Mutating a nanobody against ribosomal protein uL29

The target is large ribosomal subunit protein uL29 from the TACK group: MPSKKVEELRGMTNEELMERLKEVEKEFFLMEAKRLMGAAEKIHLNKALRREKARILTILRERGIKL

Starting nanobody, numbered sequentially along the chain: QVQLQESGGGLVQAGGSLRLSCAASGRTSSIDTMGWFRQAPGKEREFVAAITIGLGITNYADSVKGRFTISRDNAKNTVYLQMNSLKPEDTAVYYCAALVPITPDSSKMYWGQGTQVTVSS

The two are predicted to dock like this:
Amino acid sequence: MPSKKVEELRGMTNEELMERLKEVEKEFFLMEAKRLMGAAEKIHLNKALRREKARILTILRERGIKL
Amino acid sequence: QVQLQESGGGLVQAGGSLRLSCAASGRTSSIDTMGWFRQAPGKEREFVAAITIGLGITNYADSVKGRFTISRDNAKNTVYLQMNSLKPEDTAVYYCAALVPITPDSSKMYWGQGTQVTVSS
Repeated sequence: MPSKKVEELRGMTNEELMERLKEVEKEFFLMEAKRLMGAAEKIHLNKALRREKARILTILRERGIKL
Repeated sequence: QVQLQESGGGLVQAGGSLRLSCAASGRTSSIDTMGWFRQAPGKEREFVAAITIGLGITNYADSVKGRFTISRDNAKNTVYLQMNSLKPEDTAVYYCAALVPITPDSSKMYWGQGTQVTVSS
């Protein structure tokens, strides 16, 4: 059974998925910058963001969106 | 493993423009995202803009949207920050940063030395 997060993503339009991808990229970049400047407790969030990025890209590919 | 060199900072009057450059060297093929942060005296370093190297996805801080544009030249491993309509509030040291994934669960951020931008009234 797909996870609740995957089902939420599959309910989004292509435009919503692209906007979410943009947010994930920003959050990842900011989190890594903050982690290295002394806010290092976010290691699990880093992994979650990478998974979400991979899921979004998979869904877009299934829908025929070439990136 | 990655070294970053900023250039293009300087003194400019309000309303003016500057273009910052950040050249990456070393193991540049592993860079996921490059971007800019800035730090004014007495303030925390804050995000300005970022661009992903693969897909070219850009992000901006709200305070610079519409005035700043980040772009890249992958052949030169260089990113640019075009800063238009500059305000005294944009005065800061601007730092280039590059994000390199190491494992699925970890990454490393490389920083440049910074370049000063001063916007006078």

All structures and effects described here come from computer prediction rather than measurement.

Round 1. The binder's CDR3 takes two mutations, Thr103 to Ser and Ser107 to Leu. Thr103 grazes target Arg50, while Ser107 hydrogen-bonds to target Glu32 and, through its backbone, Arg35. The pair is predicted to be deleterious, with no reliable binding mode. Leucine has no hydroxyl to offer Glu32, which may contribute.

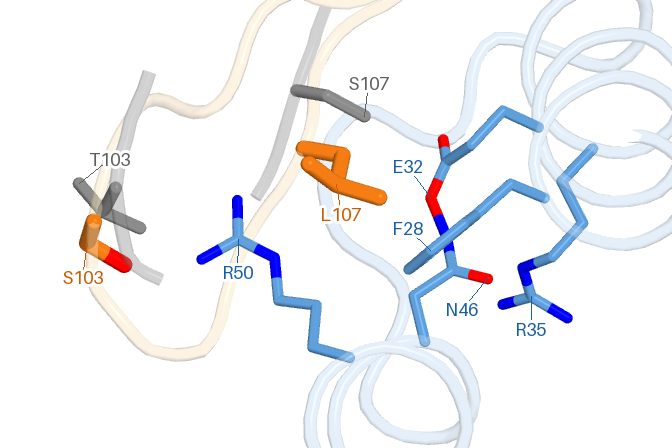
Ser107 to Leu and Thr103 to Ser near target Glu32, Arg35 and Arg50, with old side chains gray, new ones orange and target residues blue. Only one of the repeated predictions is pictured each time, with dashes for its possible hydrogen bonds; only those that persist from model to model count as bonds in the text.

Round 2. Ala97 to Phe and Thr103 to Asp alter CDR3 residues that only brush target Phe29 and Arg50, respectively. The predicted effect is deleterious, and the placement becomes uncertain. A second ring may not fit beside Phe29.

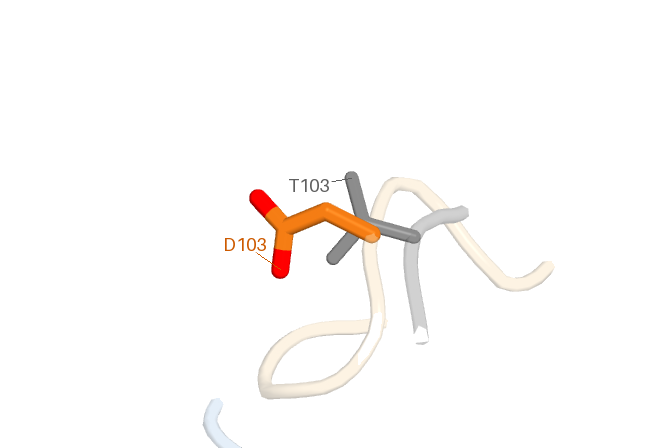
Thr103 to Asp, with no target residue close enough to draw.

Round 3. Gly35 to Phe adds a ring where CDR1 skims target Phe29, and Ser107 to Trp replaces the hydroxyl bonded to target Glu32. This is predicted to be deleterious. No dependable complex emerges, perhaps because both replacements are so bulky.

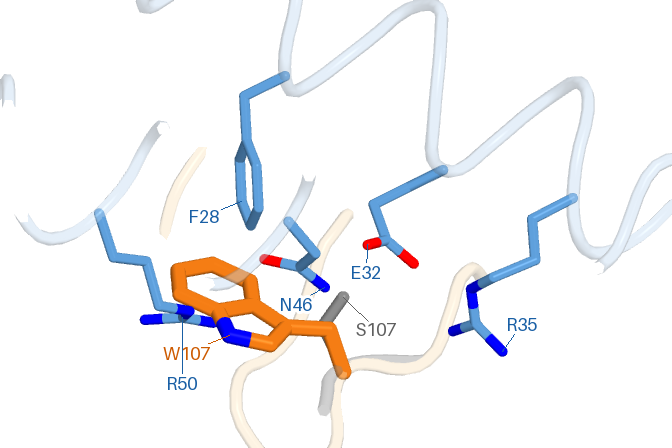
Ser107 to Trp, overlaid on the parent's pose, near target Phe28, Glu32 and Arg35.

Round 4. Ile57 to Glu changes a CDR2 residue lying against target Leu21 and Lys22, and Asp105 to Glu lengthens a CDR3 residue beside target Lys47. Together they are predicted to be deleterious, leaving the pose unresolved. A carboxylate probably covers Leu21 poorly compared with isoleucine.

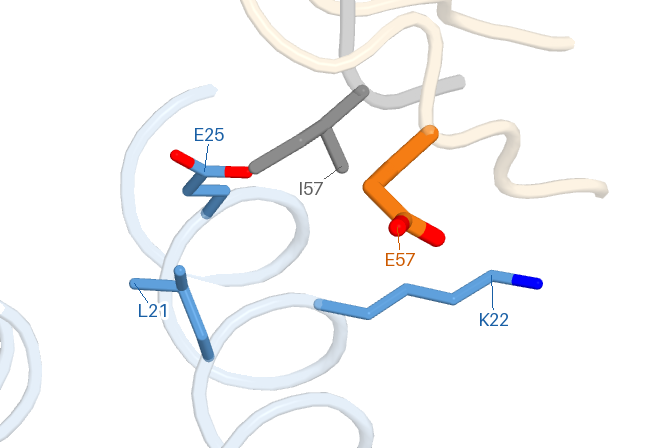
Ile57 to Glu near target Leu21, Lys22 and Glu25.

Round 5. Gly35 to Gln and Ala97 to Asp replace two small residues at the edge of target Phe29. The prediction is deleterious, with no trustworthy pose. Larger polar groups could be costly to bury beside an aromatic ring.

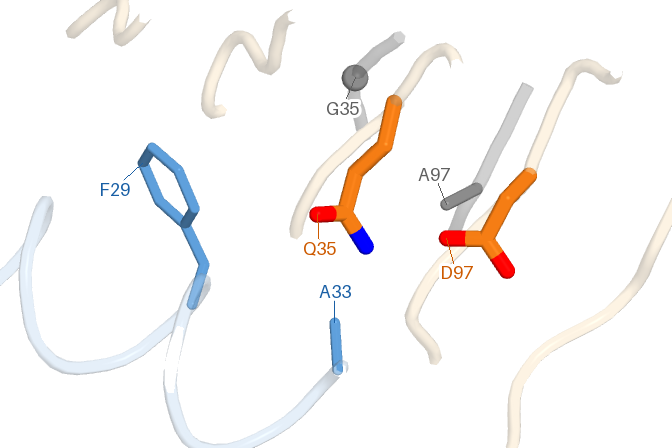
Gly35 to Gln and Ala97 to Asp near target Phe29 and Ala33.

Round 6. Asp105 to Tyr removes the acid next to target Lys47, and Ser107 to Val changes the partner of target Glu32. The combination is predicted to be deleterious and cannot be placed reliably. Valine is small but nonpolar, so the missing hydroxyl may matter, as may the lost charge.

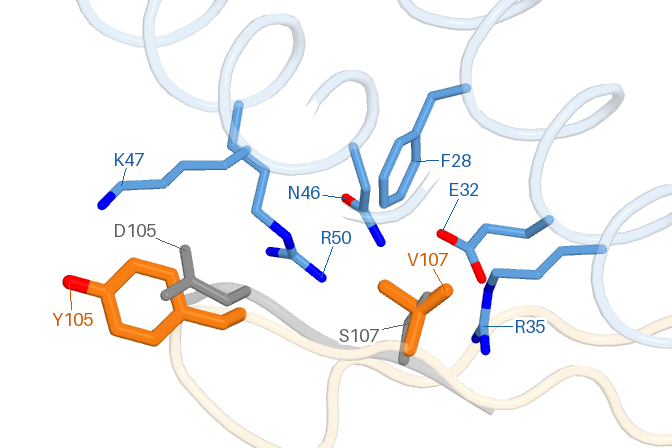
Ser107 to Val and Asp105 to Tyr, overlaid on the parent's pose, near target Glu32, Lys47 and Arg50.

Round 7. Gly35 to Asp, beside target Phe29, comes with Leu99 to Gly in CDR3, where the leucine rests on target Phe28, Phe29 and Glu32. A deleterious effect is predicted, without a clear binding mode. Glycine would leave those rings less covered, and aspartate is an unlikely substitute.

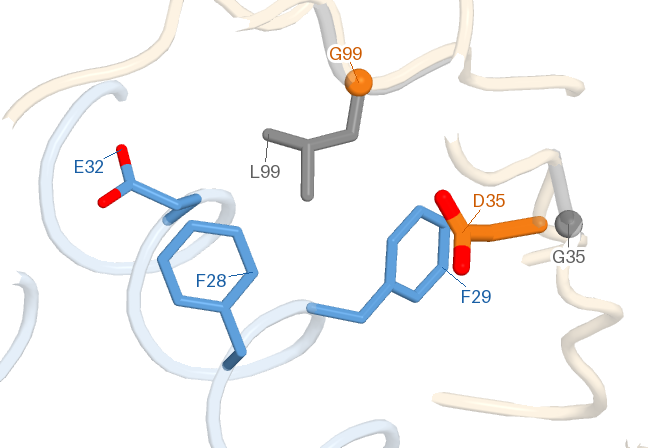
Leu99 to Gly and Gly35 to Asp, overlaid on the parent's pose, near target Phe28, Phe29 and Glu32.

Round 8. Ala50 to Leu enlarges a CDR2 residue touching target Phe29, and Ser107 to Thr adds a methyl to the residue bonded to target Glu32 and Arg35. The pair is predicted to be beneficial and becomes the parent. Leu50 reaches target Lys26 as well as Phe29, while Thr107 keeps the Glu32 hydrogen bond and leans on Phe28 and Glu32. The added packing plausibly outweighs the lost backbone bonds to target Arg35 and Lys22 and contacts with Leu36 and Met37.

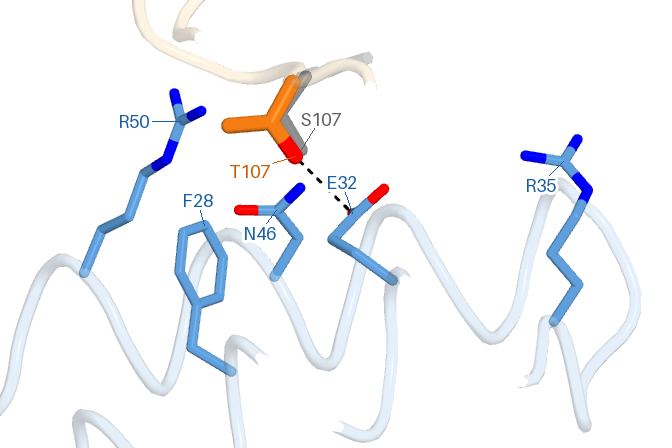
Ser107 to Thr near target Phe28, Glu32 and Arg35.

Round 9. Pro104 to Asp changes a CDR3 residue whose backbone bonds to target Arg50, and Thr107 to Tyr alters the contact with target Phe28 and Glu32. This variant is predicted to be deleterious, its pose uncertain. Proline may hold the loop in shape, and tyrosine's hydroxyl probably sits too far out to replace threonine's.

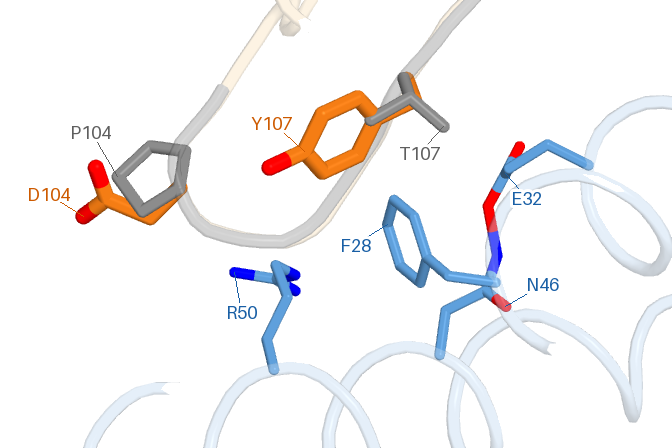
Thr107 to Tyr and Pro104 to Asp near target Phe28, Glu32 and Arg50.

Round 10. Leu99 to Pro and Met109 to Leu change CDR3 residues that between them cover target Phe28, Phe29, Glu32 and Ala33. The predicted effect is strongly deleterious, and no credible complex remains. Proline could distort the loop, while leucine lacks methionine's flexible reach.

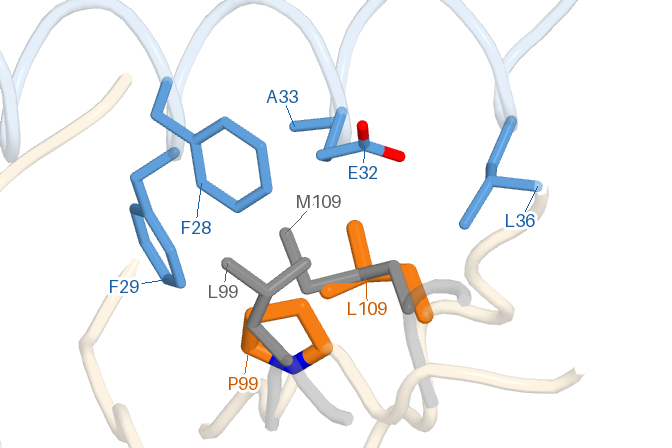
Met109 to Leu and Leu99 to Pro near target Phe28, Phe29, Glu32 and Ala33.

Round 11. Leu50 to Ala shortens the side chain on target Lys26 and Phe29, and Asp105 to Asn neutralizes a residue loosely touching target Asn46, Lys47 and Arg50. They are predicted to be deleterious, with no settled pose. Reduced packing or weaker attraction to the basic patch could each explain it.

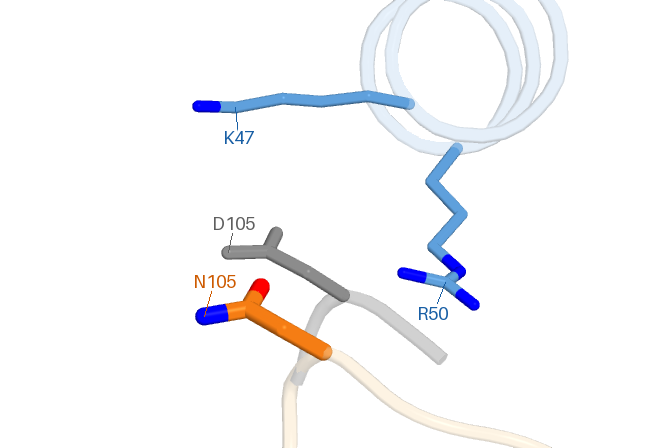
Asp105 to Asn near target Lys47 and Arg50.

Round 12. Met34 to Arg and Gly35 to Arg replace CDR1 neighbors in marginal contact with target Phe29. The result is predicted to be strongly deleterious, and the binder has no dependable placement. Position 34 usually faces a nanobody's core, so the fold itself may suffer.

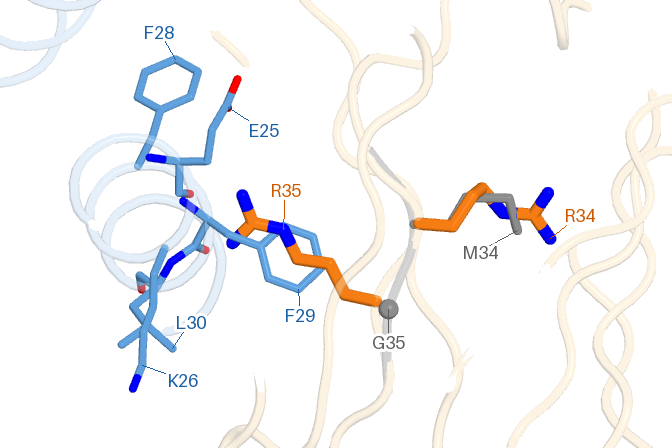
Gly35 to Arg and Met34 to Arg, overlaid on the parent's pose, near target Lys26, Phe29 and Leu30.

Round 13. Leu99 to Ile reshapes the contact with target Phe28, Phe29 and Glu32, while Ser106 to Asn changes a CDR3 residue grazing target Asn46 and Arg50. The prediction is deleterious, with the pose in doubt. Branching next to the backbone may suit position 99 poorly, though Asn106 could equally be responsible.

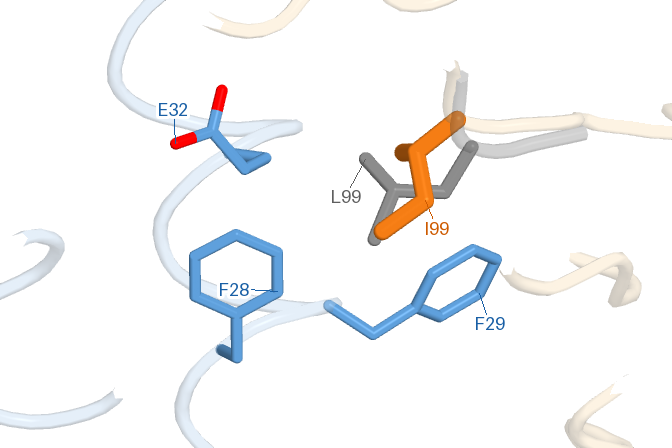
Leu99 to Ile near target Phe28, Phe29 and Glu32.

Round 14. Asp32 to Lys and Thr33 to Ser both fall in CDR1. Asp32 forms a salt bridge with target Lys53 but sits near the like-charged Glu25, and Thr33 touches target Phe29. The pair is predicted to be strongly beneficial and is carried forward. Lys32 only brushes target Glu25 and Phe28, and Ser33 stays on Phe29. Binder Leu50 and Ile57 now reach Glu25 and Ala97 settles against Phe29, although Met109 leaves Ala33. Relieving repulsion with Glu25 may be worth more than the salt bridge, but neither mutation is tested alone.

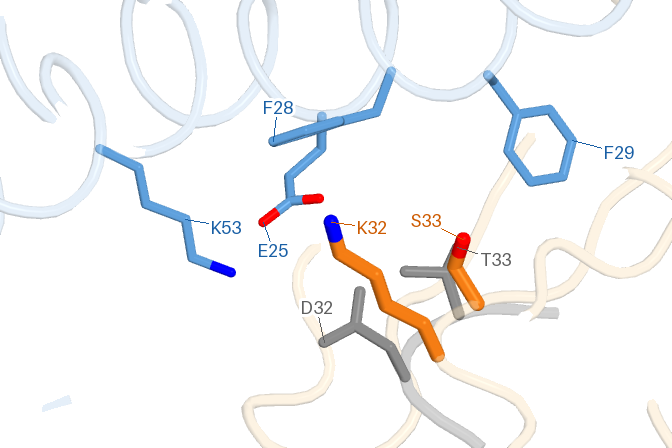
Asp32 to Lys and Thr33 to Ser near target Glu25, Phe28, Phe29 and Lys53.

Round 15. Asn59 to Tyr changes a CDR2 residue that bonds to the backbone of target Lys22 and lies against Lys22 and Lys26. It comes with Lys108 to Asn in CDR3, at the fringe of target Glu32. A strongly deleterious effect is predicted, with no reliable pose. Tyrosine probably cannot reproduce that close backbone bond, and losing a positive charge near Glu32 may add to the cost.

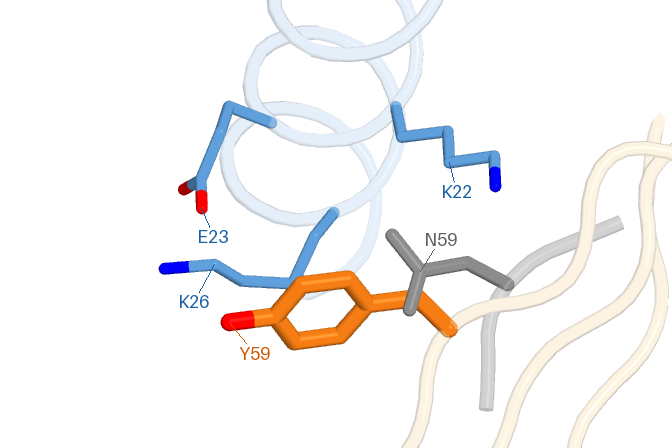
Asn59 to Tyr near target Lys22, Glu23 and Lys26.

Round 16. Leu99 to Arg replaces the residue covering target Phe28, Phe29 and Glu32, and Pro101 to Gly changes a CDR3 position with no steady target contact. This is predicted to be beneficial, giving a new parent. Arg99 keeps those contacts and adds a salt bridge to target Glu25, while binder Met109 regains Ala33. Arginine's long stem seems to stand in for leucine as its tip reaches the acid. Gly101 still makes no steady contact but might help by loosening the loop.

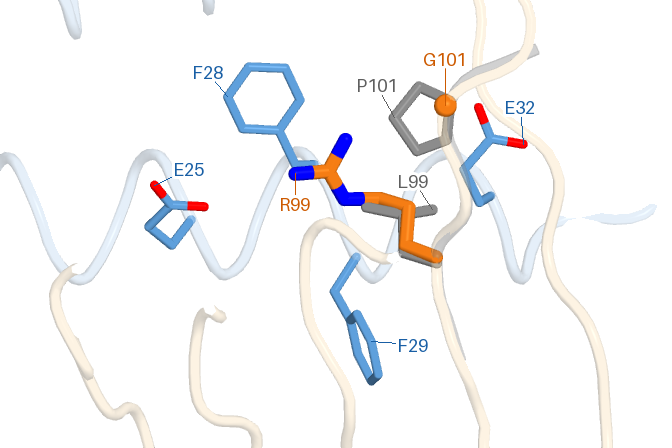
Leu99 to Arg and Pro101 to Gly near target Glu25, Phe28, Phe29 and Glu32.

Round 17. Gly35 to Arg and Thr58 to Ser, the latter in CDR2, alter light contacts with target Phe29 and Lys22, respectively. They are predicted to be strongly deleterious, leaving no convincing complex. Every replacement of Gly35 has fared poorly, always alongside another mutation, which suggests there is little room there.

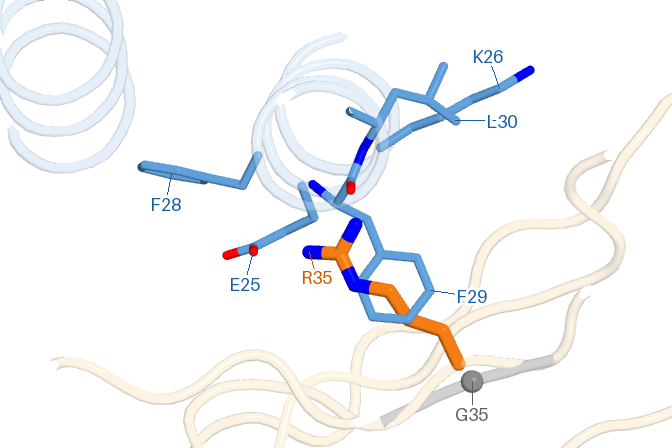
Gly35 to Arg, overlaid on the parent's pose, near target Lys26, Phe29 and Leu30.

Round 18. Ala97 to Trp enlarges a residue against target Phe29, and Met109 to Asp puts an acid where methionine covers target Phe29, Glu32 and Ala33. The predicted outcome is strongly deleterious, with no secure placement. Tryptophan probably crowds Phe29, and aspartate would sacrifice nonpolar contact while facing Glu32's like charge.

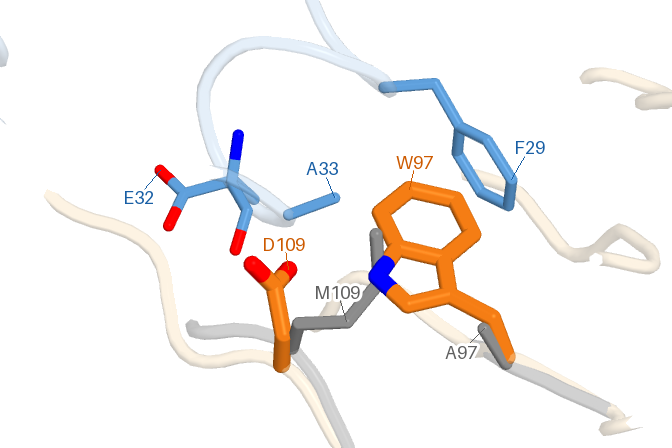
Met109 to Asp and Ala97 to Trp, overlaid on the parent's pose, near target Phe29, Glu32 and Ala33.

The best design comes from round 16 and is predicted to be far better than the start, with a confidently modelled interface: QVQLQESGGGLVQAGGSLRLSCAASGRTSSIKSMGWFRQAPGKEREFVALITIGLGITNYADSVKGRFTISRDNAKNTVYLQMNSLKPEDTAVYYCAARVGITPDSTKMYWGQGTQVTVSS

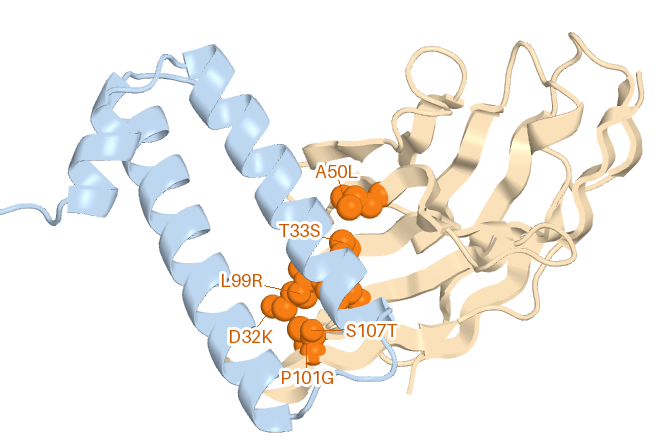
The final complex, with the target pale blue, the binder pale orange and the mutated side chains as orange spheres.

The predictions favor a binder that surrounds target Phe29 with closely fitting side chains. Framework Phe37 and Phe47, together with Leu50 and Met109, supply nonpolar surface, while Ser33, Gly35 and Ala97 stay small. Binder Leu55 and Ile57 extend the nonpolar contact to target Leu67 and Leu21.

Around that center, the predictions favor matched polar groups: a long cation at binder position 99 for target Glu25, a small hydroxyl residue at 107 for Glu32, and Asn59 for the Lys22 backbone. Binder Pro104 bonds through its backbone to target Arg50, and Asp105 ends up forming salt bridges with Lys47 and Arg50.

They disfavor bulk or charge at binder positions 35 and 97, large or purely nonpolar residues at 107, and probably an acid near target Glu25. Since all mutations come in pairs, these preferences for individual positions remain inferences.